Target, an ANR family transcriptional regulator from Photorhabdus: MNITHFNFSQRAIQSEKDEKYEIAAILWKKVAEHAKHQVNREWAECRAELNSNRHTLHKRYEELKARTSQRRKEERENRKLATALKTHIDKEEASV

Starting binder, a 121-residue nanobody (VHH): QVQLVETGGGLVQPGGSLRLSCTASGYTSSRSSMNWVRQAPGKGLEWLSGILHIRNRIYYVDSVKGRFTISRDNAKNTLYLQMNSLQPDDTAVYFCARVVFRDDGSSEDYWGQGTQVTVSS

This is the structural model for those sequences.
């Protein structure tokens, strides 16, 4: 094990603890590049993929959450407009 | 292009068990991870477990380790989640998700519609 491999490994572990999955994936790829033995390289590659998966799925969740929030906002505005229209129609019919 | 369909959800008593299935159709790539995630009422999405494409390594979050088991049947293009010792906190919609890795370094995610699991006495 060399100092560069150790340094990247420690930073990758800390990034995982901090839930910075994209950064962790990048760091685990660097660990794999500096791994001397195939077993250690493959282990680091698996860690990189794991963190990439968690990042991708978390990012997708945030995108869907943002779209849902916007759709709910639009629905609230549409209900306000529908209520206002109904009130207006009821007043017109009452004055006839 | 991949279509995913989850089945096996339902109502179960605390301490009970359920097995979820996720069947894939369309093109399936060996360069993909297969994942289970869930969303409890009023909460964010929680990644639970996955099978990576590299060496088919399996990972779990700590909260389900020892209770949940992910597995697959390649002949049936089906991913499973065996859930044991279920508790009310496990109540959620459960999704399967596949992340497909492309040669240009990009990825694409595919999701099923979700299946409801309710743990209540």
């Amino acid at each position: 094990m060399n100092i560069t491999h150790f340094n990247f490994s420690q930073r990758a572990i800390q990034s995982e603890k901090d839930e910075k999955y994209e950064i962790a994936a990048i760091l685990w790829k660097k660990v794999a590049e500096h791994a001397k033995h195939q077993v250690n390289r493959e282990w680091a590659e698996c860690r990189a993929e794991l963190n990439s998966n968690r990042h991708t799925l978390h990012k997708r969740y945030e995108e869907l959450k943002a779209r849902t929030s916007q759709r709910r906002k639009e629905e609230r505005e549409n209900r306000k407009l529908a209520t206002a229209l109904k009130t207006h129609i009821d007043k017109e019919e009452a004055s006839v | 292009q991949v279509q995913l369909v989850e089945t096996g959800g339902g109502l179960v008593q605390p301490g009970g068990s359920l097995r979820l299935s996720c069947t894939a159709s369309g093109y399936t790539s060996s360069r993909s991870s297969m994942n289970w995630v869930r969303q409890a009422p009023g909460k964010g999405l929680e990644w639970l477990s996955g099978i990576l494409h590299i060496r088919n390594r399996i990972y779990y979050v700590d909260s389900v380790k020892g209770r949940f088991t992910i597995s697959r049947d390649n002949a049936k293009n089906t991913l499973y989640l065996q859930m044991n010792s279920l508790q009310p906190d496990d109540t959620a919609v459960y999704f399967c998700a596949r992340v497909v890795f492309r040669d240009d370094g990009s990825s694409e995610d595919y999701w099923g519609q979700g299946t409801q699991v309710t743990v209540s006495s």

The site is a helical stretch of the target from Glu42 to Tyr61, mixing charged and polar side chains with nonpolar ones such as Leu50 and Leu57. Numbering is sequential along each chain and follows no antibody scheme. All structures here are computed, and all binding outcomes are predictions rather than measurements. Each mutant is built on the incumbent, the best design so far. The first incumbent is the starting binder, which has no reliable placement on the target.

Relative to the incumbent, Leu52Trp in the binder's CDR2 is predicted to disfavor complex formation. Tryptophan keeps the position hydrophobic but adds a broad, rigid ring. Neither design docks convincingly, so no particular clash can be blamed.

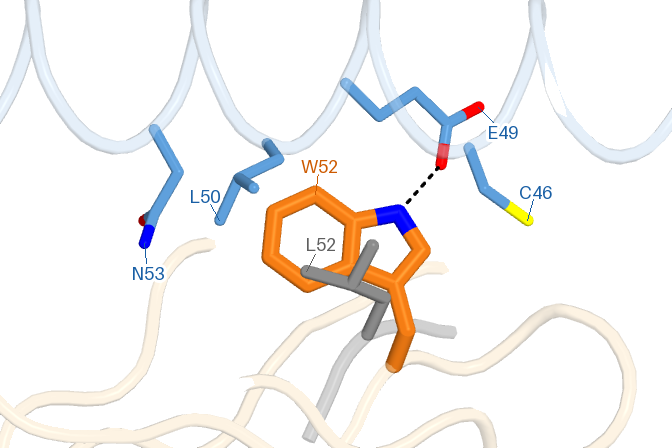
Leu52Trp with target Cys46, Glu49, Leu50 and Asn53; close-ups show the old side chain in gray, the new one in orange and target residues in blue. Only one of the repeated predictions is pictured each time, with dashes for its possible hydrogen bonds; the discussion ignores those that don't recur across predictions.

Predicted affinity for the Leu52Asp mutant goes down. A short, charged side chain replaces a nonpolar one and would be costly to bury, but the pose is too uncertain to show whether that happens.

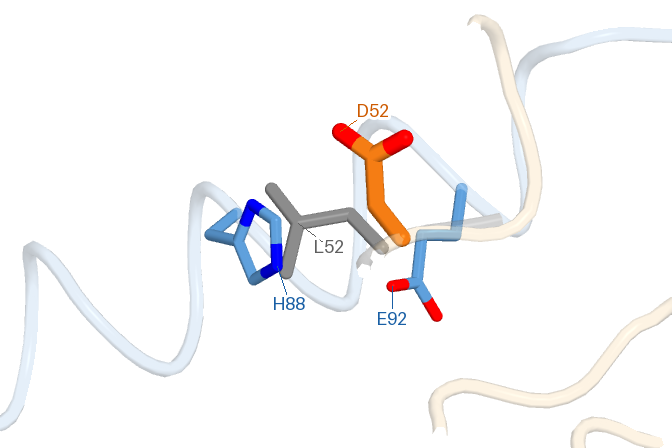
Leu52Asp with target His88 and Glu92, the old binder overlaid on the new pose.

The modelled effect of Leu52Ser with Phe101Tyr on binding is negative. CDR2 loses nonpolar surface while an aromatic ring in CDR3 gains a hydroxyl. There are no dependable contacts, and the two contributions cannot be separated.

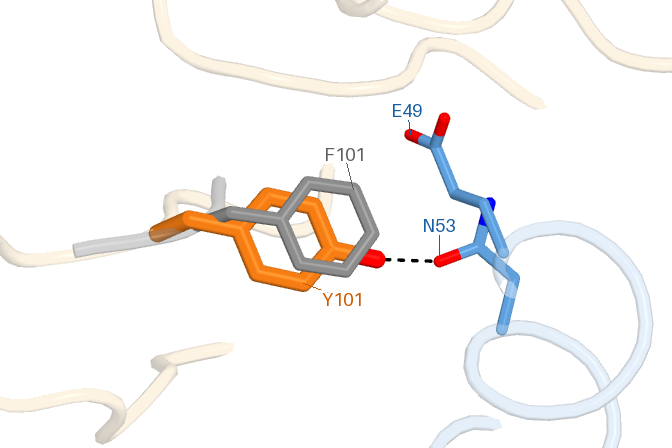
Phe101Tyr with target Glu49 and Asn53.

Under Leu52Val, predicted binding is worse. Valine is still aliphatic, but is shorter and branches closer to the backbone. The placement stays unresolved, though the result suggests that hydrophobicity alone is not enough here.

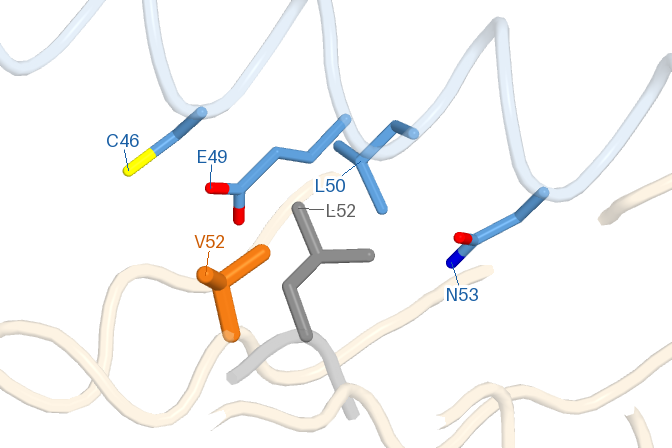
Leu52Val with target Cys46, Glu49, Leu50 and Asn53.

Compared with the incumbent, Leu52Asn with Tyr59Ile is expected to disfavor the complex. One CDR2 position turns polar and another loses its aromatic ring. No trustworthy pose emerges to show which matters.

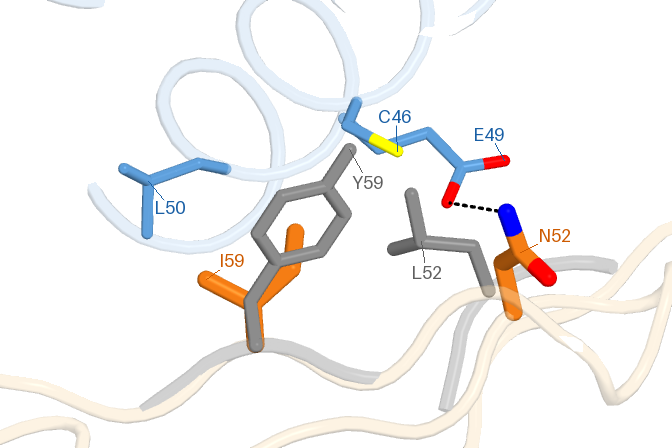
Leu52Asn and Tyr59Ile with target Cys46, Glu49 and Leu50, the old binder overlaid on the new pose.

Predicted affinity falls for the mutant combining Leu52Tyr and His53Asn. These CDR2 neighbors shift in opposite directions, one growing a ring and the other trading its ring for an amide. The uncertain docking offers no explanation.

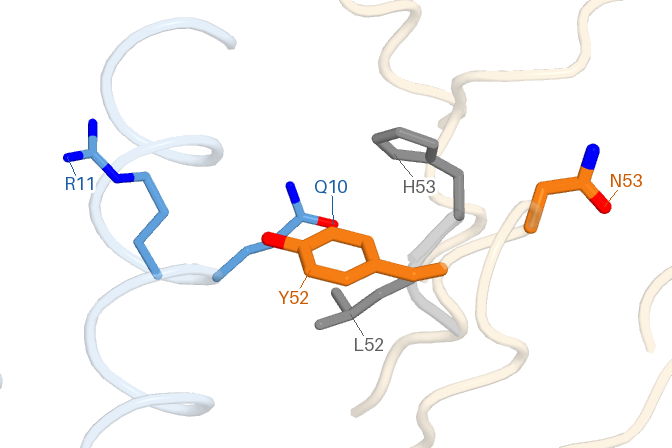
Leu52Tyr and His53Asn with target Gln10 and Arg11, the old binder overlaid on the new pose.

The computed effect of Leu52Asn alone is negative, again without a settled pose. Asparagine is branched like leucine, but polar. With larger, smaller and polar replacements all ranking lower, leucine's combination of shape and hydrophobicity seems to be preferred.

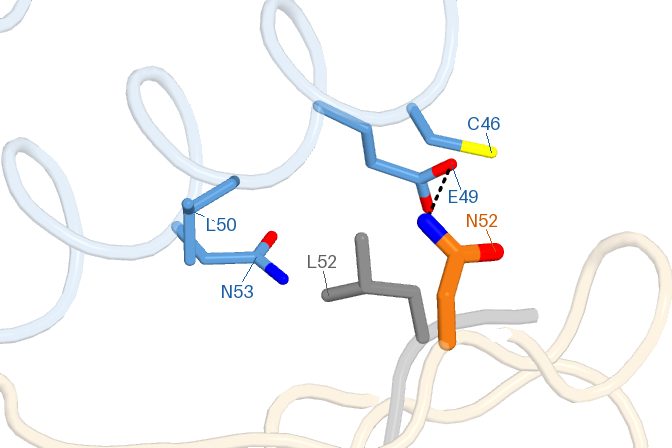
Leu52Asn with target Cys46, Glu49, Leu50 and Asn53.

Under Ser33Arg in CDR1, modelled binding is worse. A long cation in place of a small polar group could in principle reach the target's glutamates, but no credible pose supports such a pairing.

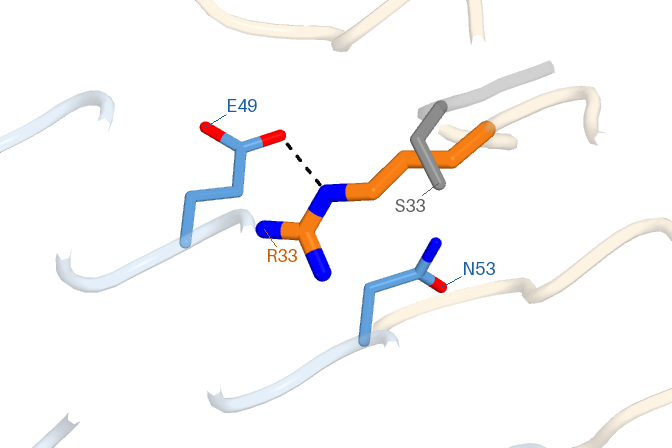
Ser33Arg with target Glu49 and Asn53.

Relative to the incumbent, Ile54Phe with Asp109Ile is predicted to disfavor complex formation. CDR2 gains aromatic bulk and CDR3 exchanges a negative charge for a hydrophobic group. Contacts cannot be assigned, and the starting binder remains the incumbent.

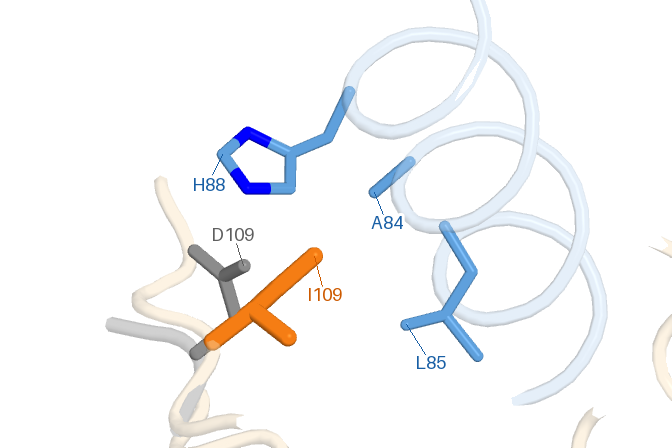
Asp109Ile with target Ala84, Leu85 and His88, the old binder overlaid on the new pose.

Predicted affinity for the His53Ser mutant goes up sharply. The binder now takes a defined pose, in which Ser53 in CDR2 hydrogen-bonds to target Glu49 through both backbone and side chain. A small hydroxyl plausibly lets the loop approach the carboxylate more closely than the histidine ring allows. His53Ser is carried forward in the new incumbent.

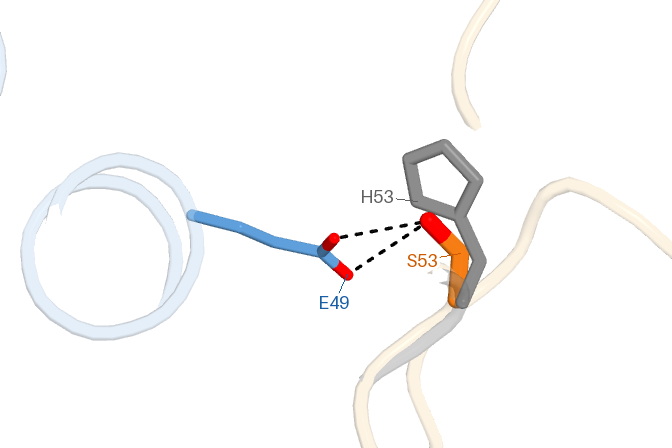
His53Ser with target Glu49.

The effect of Ile54Thr with Phe101Tyr on predicted binding is strongly negative. Binder Ile54 rests against target Glu45, Cys46 and Glu49. Threonine keeps only the Cys46 packing, though it retains the backbone hydrogen bond to Glu49 and adds one from its side chain. Binder Tyr101 lies against Glu49 as phenylalanine does, adding hydrogen bonds to it and to target Asn53, while binder Arg55 gains packing against target Glu42. The new polar contacts may fail to repay the lost nonpolar cover, but neither mutation is tested alone.

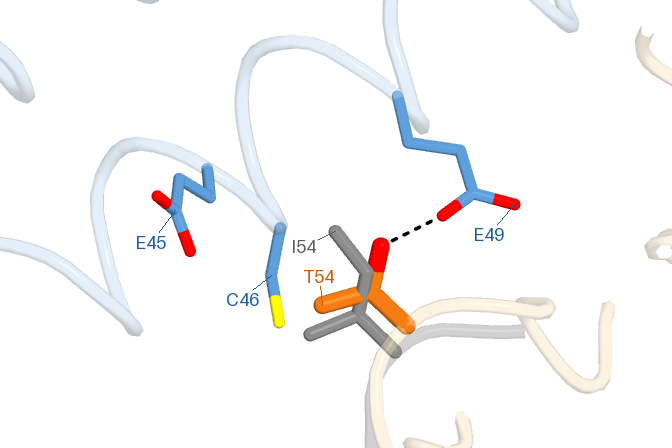
Ile54Thr with target Glu45, Cys46 and Glu49.

Under Tyr59Lys with Ala97Leu, computed binding is much worse. In the incumbent, Tyr59 in CDR2 covers target Cys46 and Leu50, and Ala97 in CDR3 meets target Leu57. The mutant no longer docks reliably. A charge on a nonpolar patch, crowding at a snug contact, or both could be responsible.

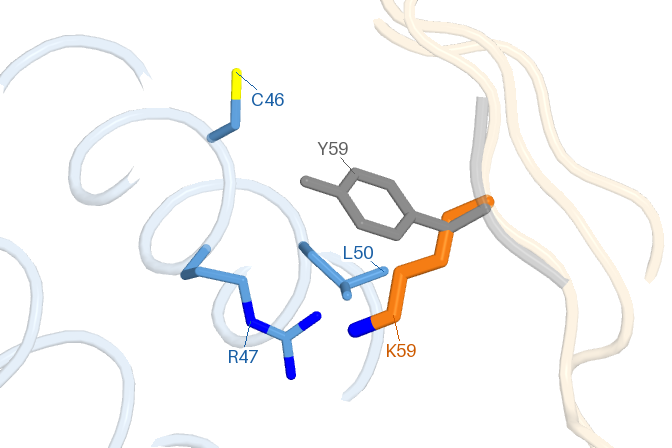
Tyr59Lys with target Cys46, Arg47 and Leu50, the mutant overlaid on the earlier pose.

Against the incumbent, Leu52Ala with Arg55Gly is predicted to disfavor the complex heavily. Binder Leu52 sits against target Cys46, Glu49 and Leu50, and binder Arg55 forms a salt bridge with target Glu42. With both trimmed, the pose becomes uncertain, possibly because CDR2 loses a hydrophobic anchor and a charge pair at once.

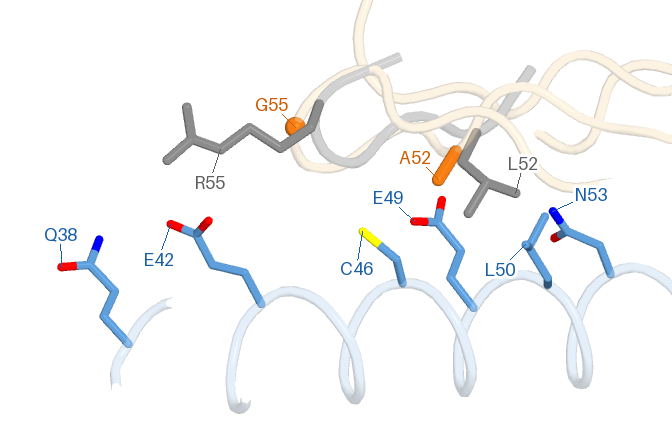
Leu52Ala and Arg55Gly with target Glu42, Cys46, Glu49 and Leu50.

Predicted affinity drops steeply for the mutant carrying Ser33Lys and Leu52His. In the incumbent, Ser33 hydrogen-bonds to target Asn53, beside the patch that Leu52 covers. The mutant has no dependable placement. Lysine may be too long to replace that bond, and histidine too polar for the patch, though their shares are unknown.

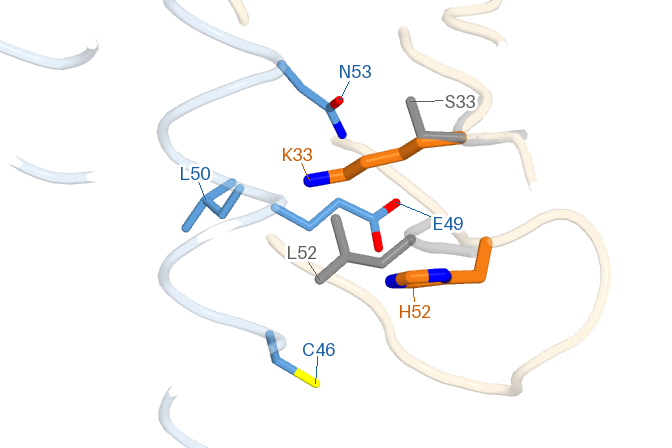
Ser33Lys and Leu52His with target Cys46, Glu49, Leu50 and Asn53.

The modelled effect of Arg55Gly with Phe101Tyr is strongly negative. Glycine gives up the salt bridge to target Glu42 and makes no lasting contact. Binder Tyr101 stays against target Glu49 and adds a hydrogen bond to Asn53, while binder Asp109 loses its packing against target Thr56. The missing charge pair or a looser CDR2 could explain the drop, but this pairing does not isolate the cause.

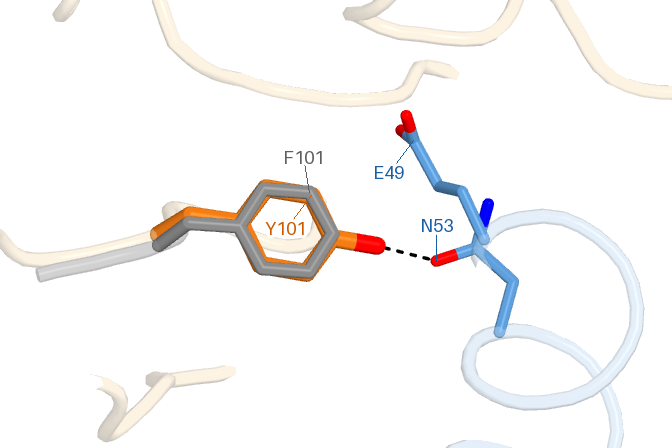
Phe101Tyr with target Glu49 and Asn53.

Under Ser32Tyr with Phe101Tyr, predicted binding is better. Position 32 in CDR1 has no persistent target contact as either residue. Binder Tyr101 keeps its ring against target Glu49 and gains the hydrogen bond to Asn53. That bond may help, as may an indirect effect of Tyr32 on loop shape, so the credit belongs to the pair. Tyr101 being tolerated here hints that its partners drove the earlier losses. Both mutations join His53Ser in the incumbent.

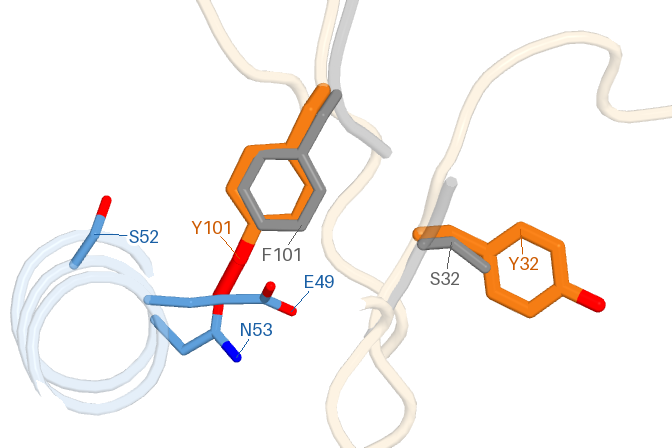
Ser32Tyr and Phe101Tyr with target Glu49, Ser52 and Asn53.

Relative to the incumbent, Ala97Ile with Asp109Glu is predicted to disfavor complex formation strongly. Binder Ile97 still touches target Leu57. Binder Glu109 keeps the contact with target Thr56 but loses aspartate's packing and salt bridge with Arg60. Elsewhere, binder Val99 loses contact with target Asn53 and Leu57, and binder Tyr59 with target Arg47. The larger CDR3 side chains may shift the binder along the site, although either could be responsible. Neither is kept.

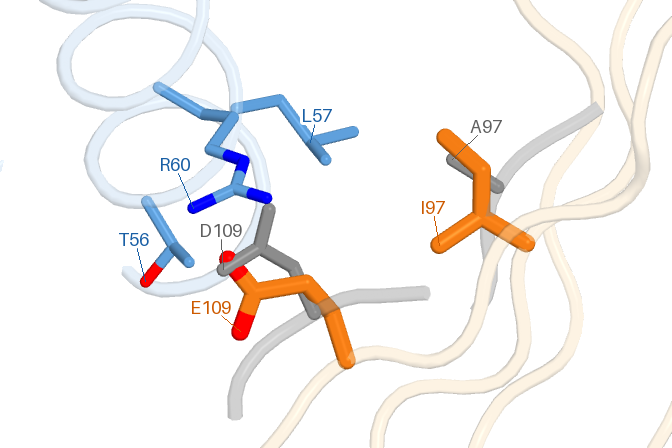
Ala97Ile and Asp109Glu with target Thr56, Leu57 and Arg60.

The best design overall carries Ser32Tyr, His53Ser and Phe101Tyr. Its predicted binding is far better than the starting binder's, and its interface is modelled with moderate confidence.

Final sequence: QVQLVETGGGLVQPGGSLRLSCTASGYTSSRYSMNWVRQAPGKGLEWLSGILSIRNRIYYVDSVKGRFTISRDNAKNTLYLQMNSLQPDDTAVYFCARVVYRDDGSSEDYWGQGTQVTVSS

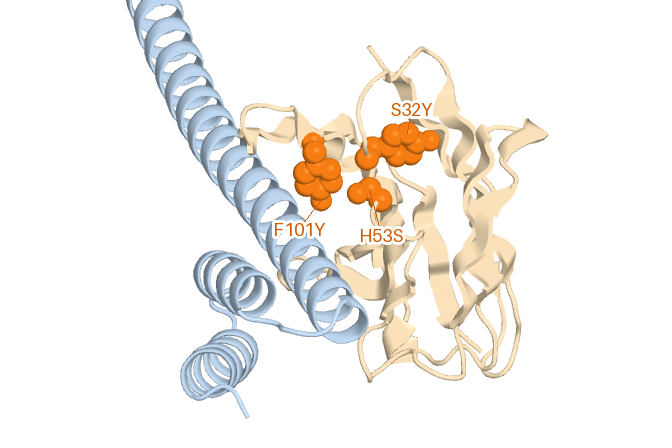
The whole final complex, with the target pale blue, the binder pale orange and the side chains changed by Ser32Tyr, His53Ser and Phe101Tyr as orange spheres.

The predictions favor a binder that surrounds target Glu49 with both polar partners and nonpolar cover. A small hydrogen-bonding serine at binder position 53 has the clearest support, since it brings a large gain on its own. Binder Arg31 adds a salt bridge to Glu49, and Ile54 contributes packing and a backbone hydrogen bond. The neighboring target Cys46 and Leu50 suit leucine at binder position 52 and appear to suit an aromatic ring at 59. Target Asn53 takes hydrogen bonds from binder Ser33 and Tyr101.

Toward the ends of the site, the models favor complementary charges: binder Arg55 for target Glu42, and binder Asp109 for target Arg60. Target Leu57 is met by the binder's compact Ala97 and Val99, together with Asn35 and Trp111. The framework also sets Trp47 against target Leu50 and Arg54, and Gln39 and Leu45 against target Tyr61, though no mutant tests these contacts.

The predictions argue against replacing binder Leu52, keeping histidine at 53, or putting a long cation at 33. On the less direct evidence of paired mutations, they also discourage removing Arg55, exchanging Ile54 or Tyr59, enlarging Ala97, and altering Asp109, even when its charge is preserved.